# Reshaping a minibinder against a ketosteroid isomerase-like protein

A tryptophan on a β-strand is the landmark of this binding site, its broad indole ring offering a flat surface to rest against. It belongs to our target, a ketosteroid isomerase-like protein from Actinomycetes, and shares the site with a mixture of polar and nonpolar residues on strands and loops.

Target sequence: MAREVRAYVDAVNARDLDALVAAFGPDGVVIDVTRPIRGHDAIREWARAEVIGGTLKVVSIAERRSNGQKLLVHWAPAGSGGWRAYYDFTVSGGRIVRADLQYA

Starting binder, a helical miniprotein of 82 residues: MIQKFIRKVMESLSEKEEKKFVKYAKNGAFTKAMIMVMKKLKKLGFSKDAQEDVATEMLSKVAEAIREGVTSEKELVNVALN

A model of the two together, with the target as the first chain:
């Protein structure tokens, strides 16, 4: 698993909001199914409200690219049994520039 | 068939719950929409795997409709049902 992608997964499971935000470049974007969430301030608020407290299990690396990885995950936000998803990460300059989060 | 299970979920929603579901989806709050749907499936007696399969299929259809520009509450409910 790529270093930048592992930083995101570890931050989520450690419930470390600062580390989660720092995994992204300053102009990074999360696509939360349909909703683009751009930049550190928006990503911090999104993660605080919807991510921190959940558990992210990596099931497999579905795709490896020179500039990123697509993971099959099981995402269980707080109070939920969770569901399978594809998390498609694009990395540049040692940081995540795009995380596309879709249902599996 | 997953489609009839989706109908079961939608039929189990009160009018207030249906409006909340549509509000979540239109606002891009898909995690909240998923939690709502899976909770209903659990209450209806679906297994964990079936909860995931049915909820994922339902919300994927709604998400695609939103990407294509659907904004009508009635149309989004119809997309979920069909």
């Amino acid at each position: 698993m790529a270093r930048e992608v592992r930083a995101y997964v570890d931050a989520v499971n450690a419930r470390d909001l600062d580390a989660l935000v720092a995994a992204f470049g300053p102009d990074g974007v999360v696509i939360d199914v349909t909703r683009p969430i751009r930049g550190h301030d928006a990503i911090r608020e999104w993660a605080r409200a919807e991510v921190i407290g959940g558990t992210l299990k990596v099931v497999s690396i579905a795709e490896r690219r020179s500039n990123g990885q697509k993971l099959l995950v099981h995402w269980a936000p707080a109070g939920s049994g969770g569901w399978r998803a594809y998390y498609d990460f694009t990395v540049s300059g040692g940081r995540i520039v795009r995380a596309d989060l879709q249902y599996a | 068939m997953i489609q009839k299970f989706i109908r079961k979920v939608m039929e189990s929603l009160s009018e207030k719950e249906e409006k909340k579901f549509v509000k979540y989806a239109k606002n891009g709050a898909f995690t909240k929409a998923m939690i709502m749907v899976m909770k209903k499936l659990k209450k209806l007696g679906f297994s964990k795997d079936a909860q995931e399969d049915v909820a994922t299929e339902m919300l994927s259809k709604v998400a695609e409709a939103i990407r294509e520009g659907v904004t009508s509450e009635k149309e989004l409910v119809n997309v979920a049902l069909n």

At the outset, the binder's third helix lays Thr31, Met34, Ile35 and Met38 against that tryptophan, Trp83, while its fourth helix runs past the target's Tyr103, Val33 and Thr34. All structures here are computed, so every effect on binding is a prediction and not a measurement. Each mutant is built on, and compared with, the current lead, which at first is the starting binder.

## Met38→Arg

Met38, in the binder's third helix, rests against the target's Gly82 and Trp83. What happens if it becomes arginine?

The mutation is predicted to be neutral, and the current lead stays. Arg38 hydrogen-bonds to the target backbone at Gly81 and Gly82 but leaves Trp83, so the gain and loss may roughly cancel.

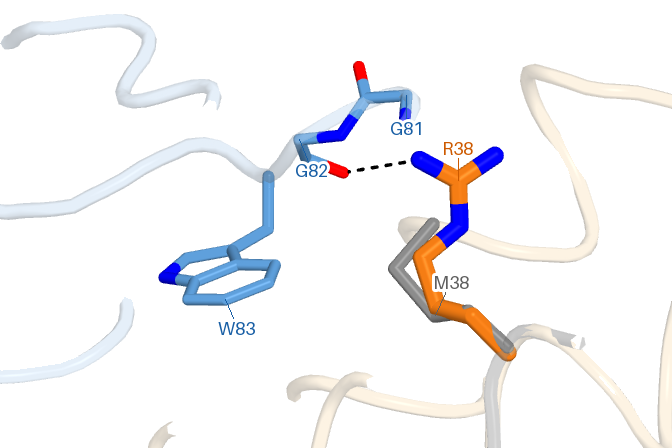
Met38→Arg beside target Gly81, Gly82 and Trp83, with the old side chain gray, the new one orange and target residues blue. Only one of the repeated predictions is pictured each time, with dashes for its possible hydrogen bonds; the text follows the consensus of the predictions, so the two can differ.

## Asn27→Trp + Gly28→Trp + Glu52→Leu

In the binder's second helix, Asn27 grazes target Arg35 and Gly28 makes a backbone hydrogen bond to it. Glu52, in the fourth, hydrogen-bonds to target His74 and touches Trp83. How do two tryptophans and a leucine fare here?

The calculation strongly disfavors them. No reliable binding arrangement emerges; crowding near Arg35 is plausible, but the mutations cannot be judged separately.

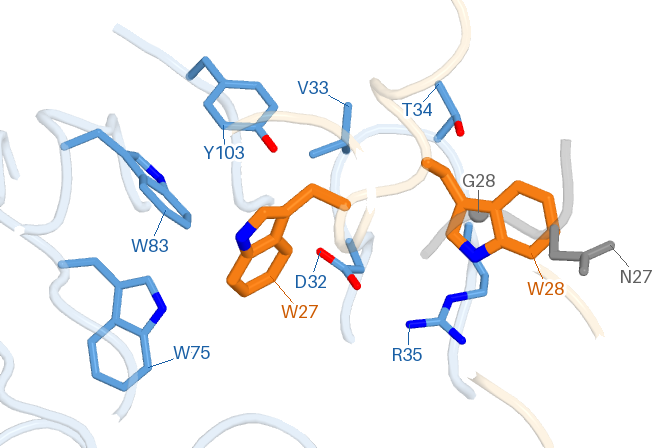
Gly28→Trp and Asn27→Trp, with target residues including Asp32, Val33, Thr34 and Arg35.

## Asn27→Asp + Ser60→Leu + Ala63→Tyr

Binder Asn27 only brushes target Arg35, and in the fourth helix Ser60 skims Tyr103 while Ala63 skims Val33 and Thr34. What do an acid and two larger side chains make of these light contacts?

Predicted affinity decreases sharply, and the binder can no longer be placed with confidence. Perhaps the small residues leave clearance that the helix needs, though no single mutation can be blamed.

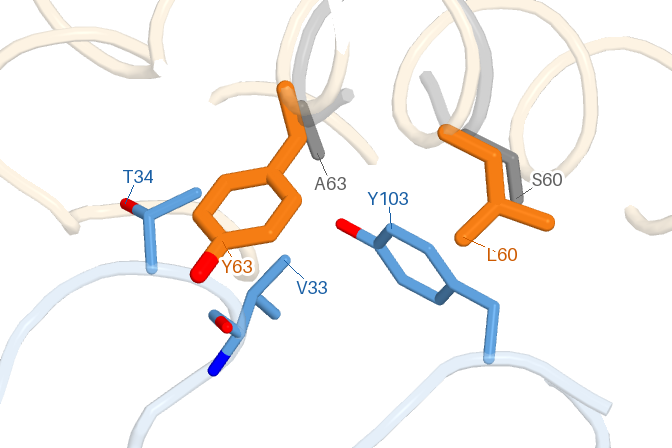
Ala63→Tyr and Ser60→Leu laid onto the earlier pose, near target Val33, Thr34 and Tyr103.

## Met34→Asn

From the binder's third helix, Met34 touches both Trp83 and Tyr103 of the target. How does a short, polar asparagine compare?

It is predicted to be deleterious. Asn34 still touches Trp83, but trades packing against Tyr103 for a hydrogen bond. A longer side chain probably covers these aromatic surfaces better.

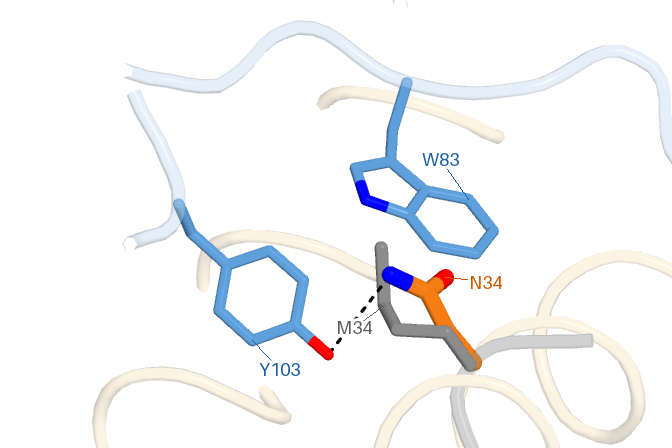
Met34→Asn with target Trp83 and Tyr103.

## Leu59→Arg + Ala63→Ile + Arg67→Glu

Along the binder's fourth helix, Leu59 leans on target Tyr103, Ala63 lies just within reach of Val33 and Thr34, and Arg67 hydrogen-bonds to Gln102 and the Val33 backbone. What follows from changing all three?

This mutant is heavily disfavored by the calculation, which finds no convincing complex. Charging a nonpolar contact, adding bulk and removing a hydrogen-bond donor could each contribute.

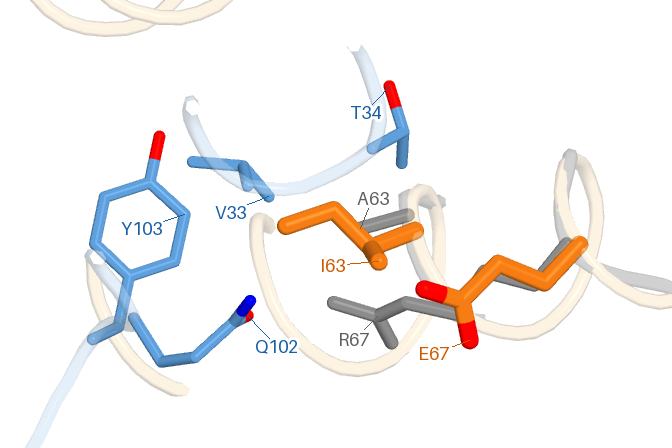
Arg67→Glu and Ala63→Ile laid onto the earlier pose, with target Val33, Thr34, Gln102 and Tyr103.

## Ile35→Tyr

Ile35, in the binder's third helix, nestles against the target's Pro77 and Trp83. What does an aromatic ring do in its place?

The predicted effect is severely deleterious. Without a trustworthy bound structure we can only infer a cause: tyrosine may be too long and rigid for the space beside the Pro77 loop.

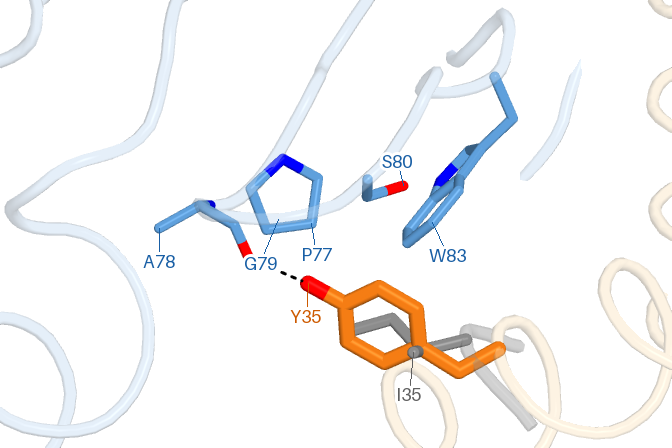
Ile35→Tyr with target Pro77, Ala78, Gly79, Ser80 and Trp83.

## Glu52→Arg

Binder Glu52 hydrogen-bonds to target His74 and lies against Trp83. Does reversing its charge with arginine matter?

Predicted affinity decreases. Arg52 keeps the Trp83 contact but loses the bond to His74, and binder Ile35 slips off target Pro77. The cost may reflect these local changes more than charge itself.

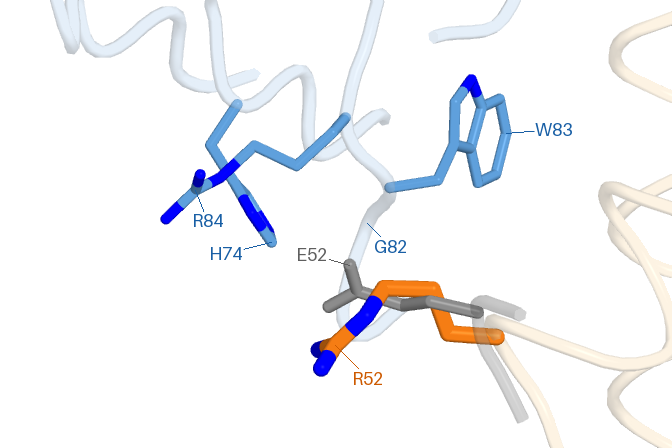
Glu52→Arg with target His74, Gly82, Trp83 and Arg84.

## Phe30→Leu

Phe30, early in the binder's third helix, contacts target Val33, Thr34 and Tyr103, with a backbone hydrogen bond to the last. How does another hydrophobic residue, leucine, perform?

The calculation disfavors it by a wide margin and yields no dependable placement. Hydrophobicity alone seems insufficient here, and side-chain shape or reach probably matters.

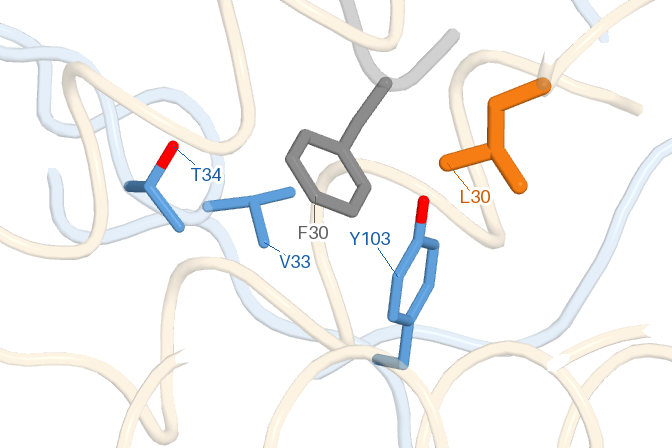
Phe30→Leu laid onto the earlier pose, with target Val33, Thr34 and Tyr103.

## Ile66→Ser

Late in the binder's fourth helix, Ile66 rests on target Thr34. What comes of shrinking it to serine?

Predicted affinity is essentially unchanged, and the mutation is not kept. Ser66 scarcely reaches Thr34, and binder Gly28 loses its backbone bond to target Arg35, suggesting that both contacts are peripheral.

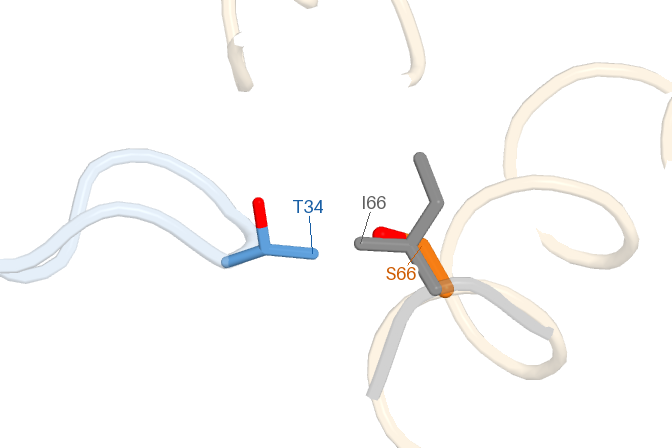
Ile66→Ser beside target Thr34.

## Phe30→Leu + Met34→Trp + Ser60→Leu

The binder meets target Tyr103 through Phe30, Met34 and, faintly, Ser60; Phe30 also touches Val33 and Thr34, and Met34 touches Trp83. What if the aromatic ring sits at position 34, with leucines at the other two?

The combination is predicted to be strongly deleterious, with no well-defined complex. Phe30→Leu did similar harm alone, so we learn little about its companions.

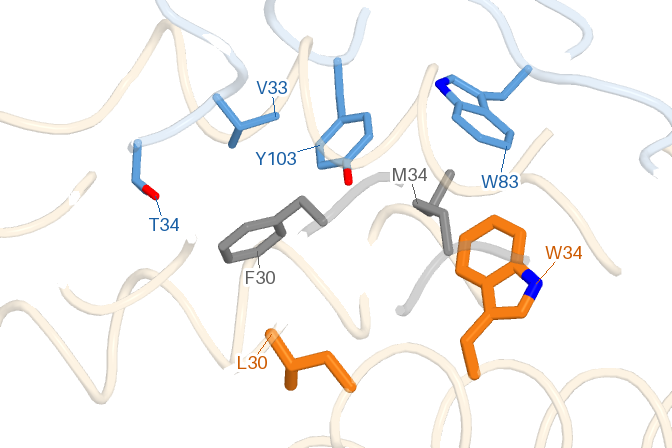
Phe30→Leu and Met34→Trp laid onto the earlier pose, with target Val33, Thr34, Trp83 and Tyr103.

## Met34→Arg

Binder Met34 spans the target's Trp83 and Tyr103. How does a long, charged arginine fare between these rings?

It is predicted to be beneficial, and this mutant becomes the current lead. Arg34 lies against both rings, as its aliphatic stem and flat guanidinium group allow, which fits the idea that asparagine was too short. Yet binder Phe30 stops packing against Tyr103 and Ile35 leaves Pro77, so the contacts do not explain the gain.

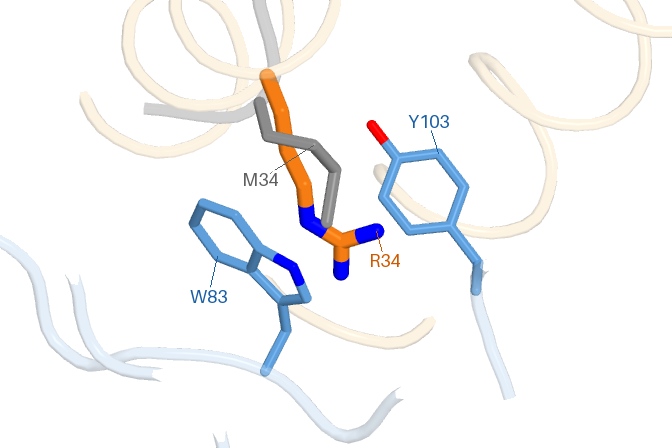
Met34→Arg with target Trp83 and Tyr103.

## Ala29→Gly

Ala29 sits in the loop before the binder's third helix and has no lasting contact with the target. With Arg34 in place, does removing its methyl group make a difference?

Predicted affinity decreases steeply. Gly29 brushes the target from Asp32 to Arg35, and the binder shifts. New contacts form, including a hydrogen bond from Thr31 to target Glu50, but Arg34 leaves Tyr103, Ile35 leaves Trp83 and Gly28 loses its bond to Arg35. Glycine's backbone freedom may change how the helix seats.

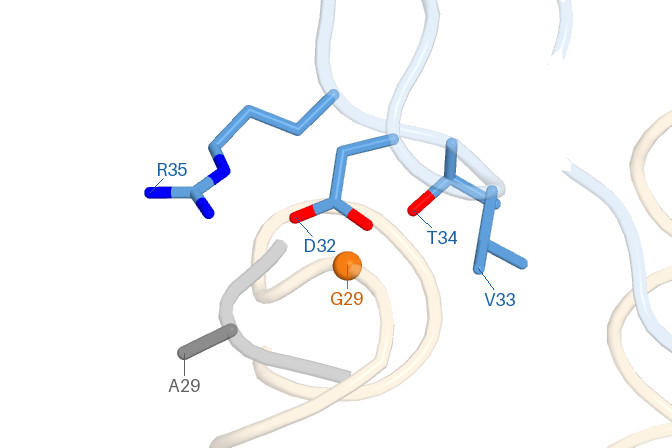
Ala29→Gly with target Asp32, Val33, Thr34 and Arg35.

## Ala29→Gly + Phe30→Met + Arg34→Met

In the current lead, Ala29 makes no steady contact, Phe30 touches target Val33 and Thr34, and Arg34 touches Trp83 and Tyr103. What happens when the glycine arrives together with methionines at 30 and 34?

Predicted affinity increases greatly. This mutant becomes the current lead, carrying Gly29 and Met30 forward and restoring the original Met34.

Met30 reaches the target's Val33, Trp83, Ala85, Leu101, Gln102 and Tyr103, and makes a backbone hydrogen bond to Asp32. Met34 covers both rings. Binder Lys26 gains a backbone bond to target Thr34, Thr31 bonds to Trp75 and Ile35 returns to Pro77, although Arg67 releases the Val33 backbone.

Flexible, unbranched methionine appears to enter a largely hydrophobic pocket, perhaps helped by the more pliable loop. Credit belongs to the combination, and shows that a mutation disfavored alone can be part of a favored set.

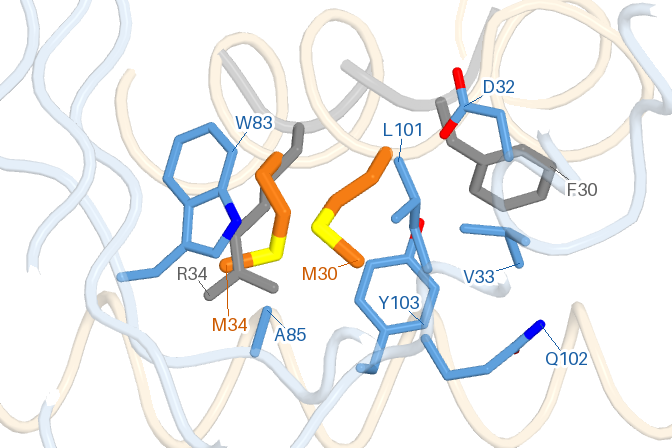
Phe30→Met and Arg34→Met with target Asp32, Val33, Trp83, Ala85, Leu101, Gln102 and Tyr103.

## Met30→Ala + Glu52→Gln + Thr56→Ser

Binder Met30 occupies that pocket. In the fourth helix, Glu52 now touches target Trp83 and holds Arg84 by a salt bridge and a bond to its backbone, while Thr56 grazes Tyr103 and Ala104. What results from trimming two side chains and neutralizing the acid?

The calculation strongly disfavors the set. Ala30 contacts only Val33 and Tyr103, Gln52 keeps the backbone bond without the salt bridge, and Ser56 remains marginal. The contacts just gained by binder Lys26, Thr31 and Ile35 vanish. An emptied pocket is a likely cause, though it is not isolated here.

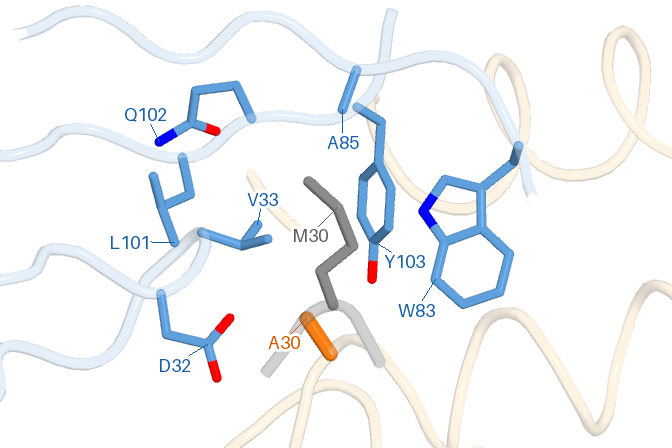
Met30→Ala with target residues including Val33, Ala85, Leu101 and Tyr103.

## Met30→Tyr

Binder Met30 extends to the target's Trp83, Ala85 and Leu101. How does tyrosine compare when nothing else is mutated?

It is predicted to be highly deleterious. Tyr30 touches Val33, Thr34 and Tyr103 and hydrogen-bonds to Thr34, but misses the strand residues, and binder Lys26 loses its backbone bond. The ring seems to stay at the pocket's mouth, much as phenylalanine did.

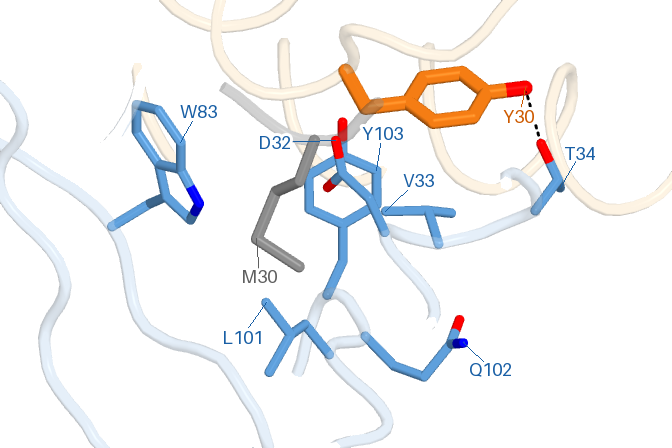
Met30→Tyr with target residues including Val33, Thr34, Trp83, Leu101 and Tyr103.

## Met30→His + Asp53→Leu + Ala63→Leu

While binder Met30 fills the pocket, the fourth helix's Asp53 just reaches target Arg84, and Ala63 skims Val33, Thr34 and Tyr103. What do histidine and two leucines bring?

A large decrease in predicted affinity follows. His30 hydrogen-bonds to Asp32 and Tyr103 but misses Trp83, Ala85 and Leu101. Leu63 settles against Val33 and Tyr103, Leu53 finds no stable partner, and binder Thr31 lets go of both target tryptophans. The added contacts probably cannot repay the lost pocket packing, though the three effects are entangled.

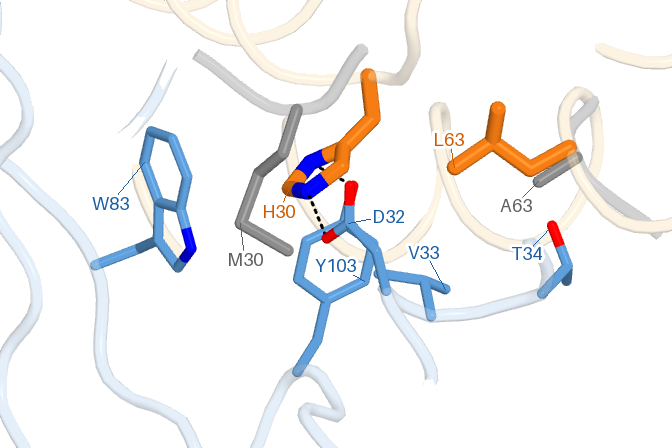
Met30→His and Ala63→Leu, with the old binder laid onto the new pose, near target Asp32, Val33, Thr34, Trp83 and Tyr103.

## Glu52→Lys

Binder Glu52 lies against target Trp83 and engages both the charge and the backbone of Arg84. What does a positive lysine do here?

The change is predicted to be neutral, so the current lead stands. Lys52 only brushes Gly82 and Trp83, the Arg84 interactions disappear, and binder Thr31 and Ile35 lose some packing. The contacts do not explain this tolerance, but the salt bridge appears dispensable.

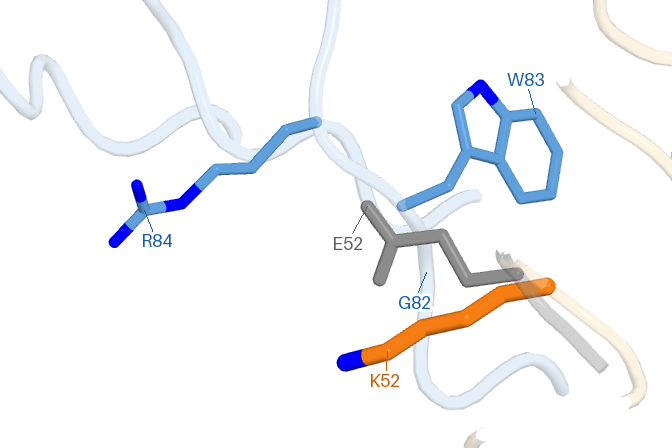
Glu52→Lys with target Gly82, Trp83 and Arg84.

## What the target wants from a binder

The best design overall comes from Ala29→Gly + Phe30→Met + Arg34→Met. It differs from the start only by Ala29→Gly + Phe30→Met, is predicted to bind far better, and has a confidently modeled interface.

Final sequence: MIQKFIRKVMESLSEKEEKKFVKYAKNGGMTKAMIMVMKKLKKLGFSKDAQEDVATEMLSKVAEAIREGVTSEKELVNVALN

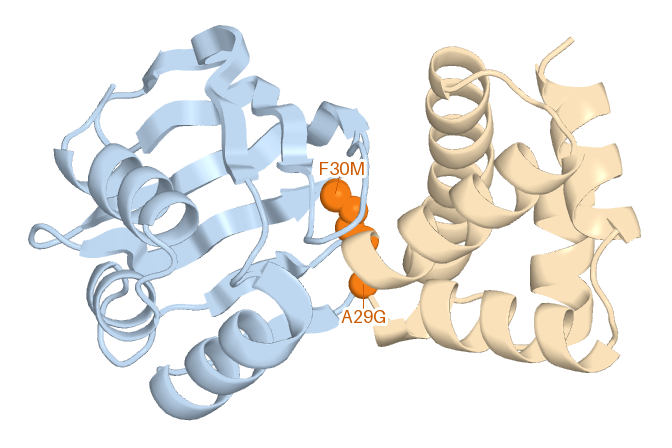
The final complex, with the target pale blue, the binder pale orange and the side chains that differ from the start as orange spheres.

The predictions favor an interface centered on the binder's third helix. At position 30 they prefer a slender, flexible methionine that reaches the target's Ala85 and Leu101. Gly29 is favored as part of the set with Met30 and Met34, but disfavored beside Phe30 and Arg34. Position 34 suits a long side chain, methionine or arginine, spanning target Trp83 and Tyr103. Binder Thr31 and Ile35 cover Pro77 and Trp83, with the threonine also hydrogen-bonding to Trp75.

In the fourth helix, the model retains nonpolar Leu59 against target Tyr103 and Arg67 bonded to Gln102, though neither is tested alone. Binder positions 38 and 66 appear more forgiving, while position 52 tolerates lysine in the final design but not arginine in the starting one.

The calculation argues against leucine or tyrosine at binder position 30, short polar asparagine at 34 and tyrosine at 35. It also disfavors the combinations that put alanine or histidine at 30, or add bulk at 27, 28, 60 or 63. Above all, it favors close nonpolar fit around Trp83 and Tyr103 over hydrogen bonds gained at the expense of that fit.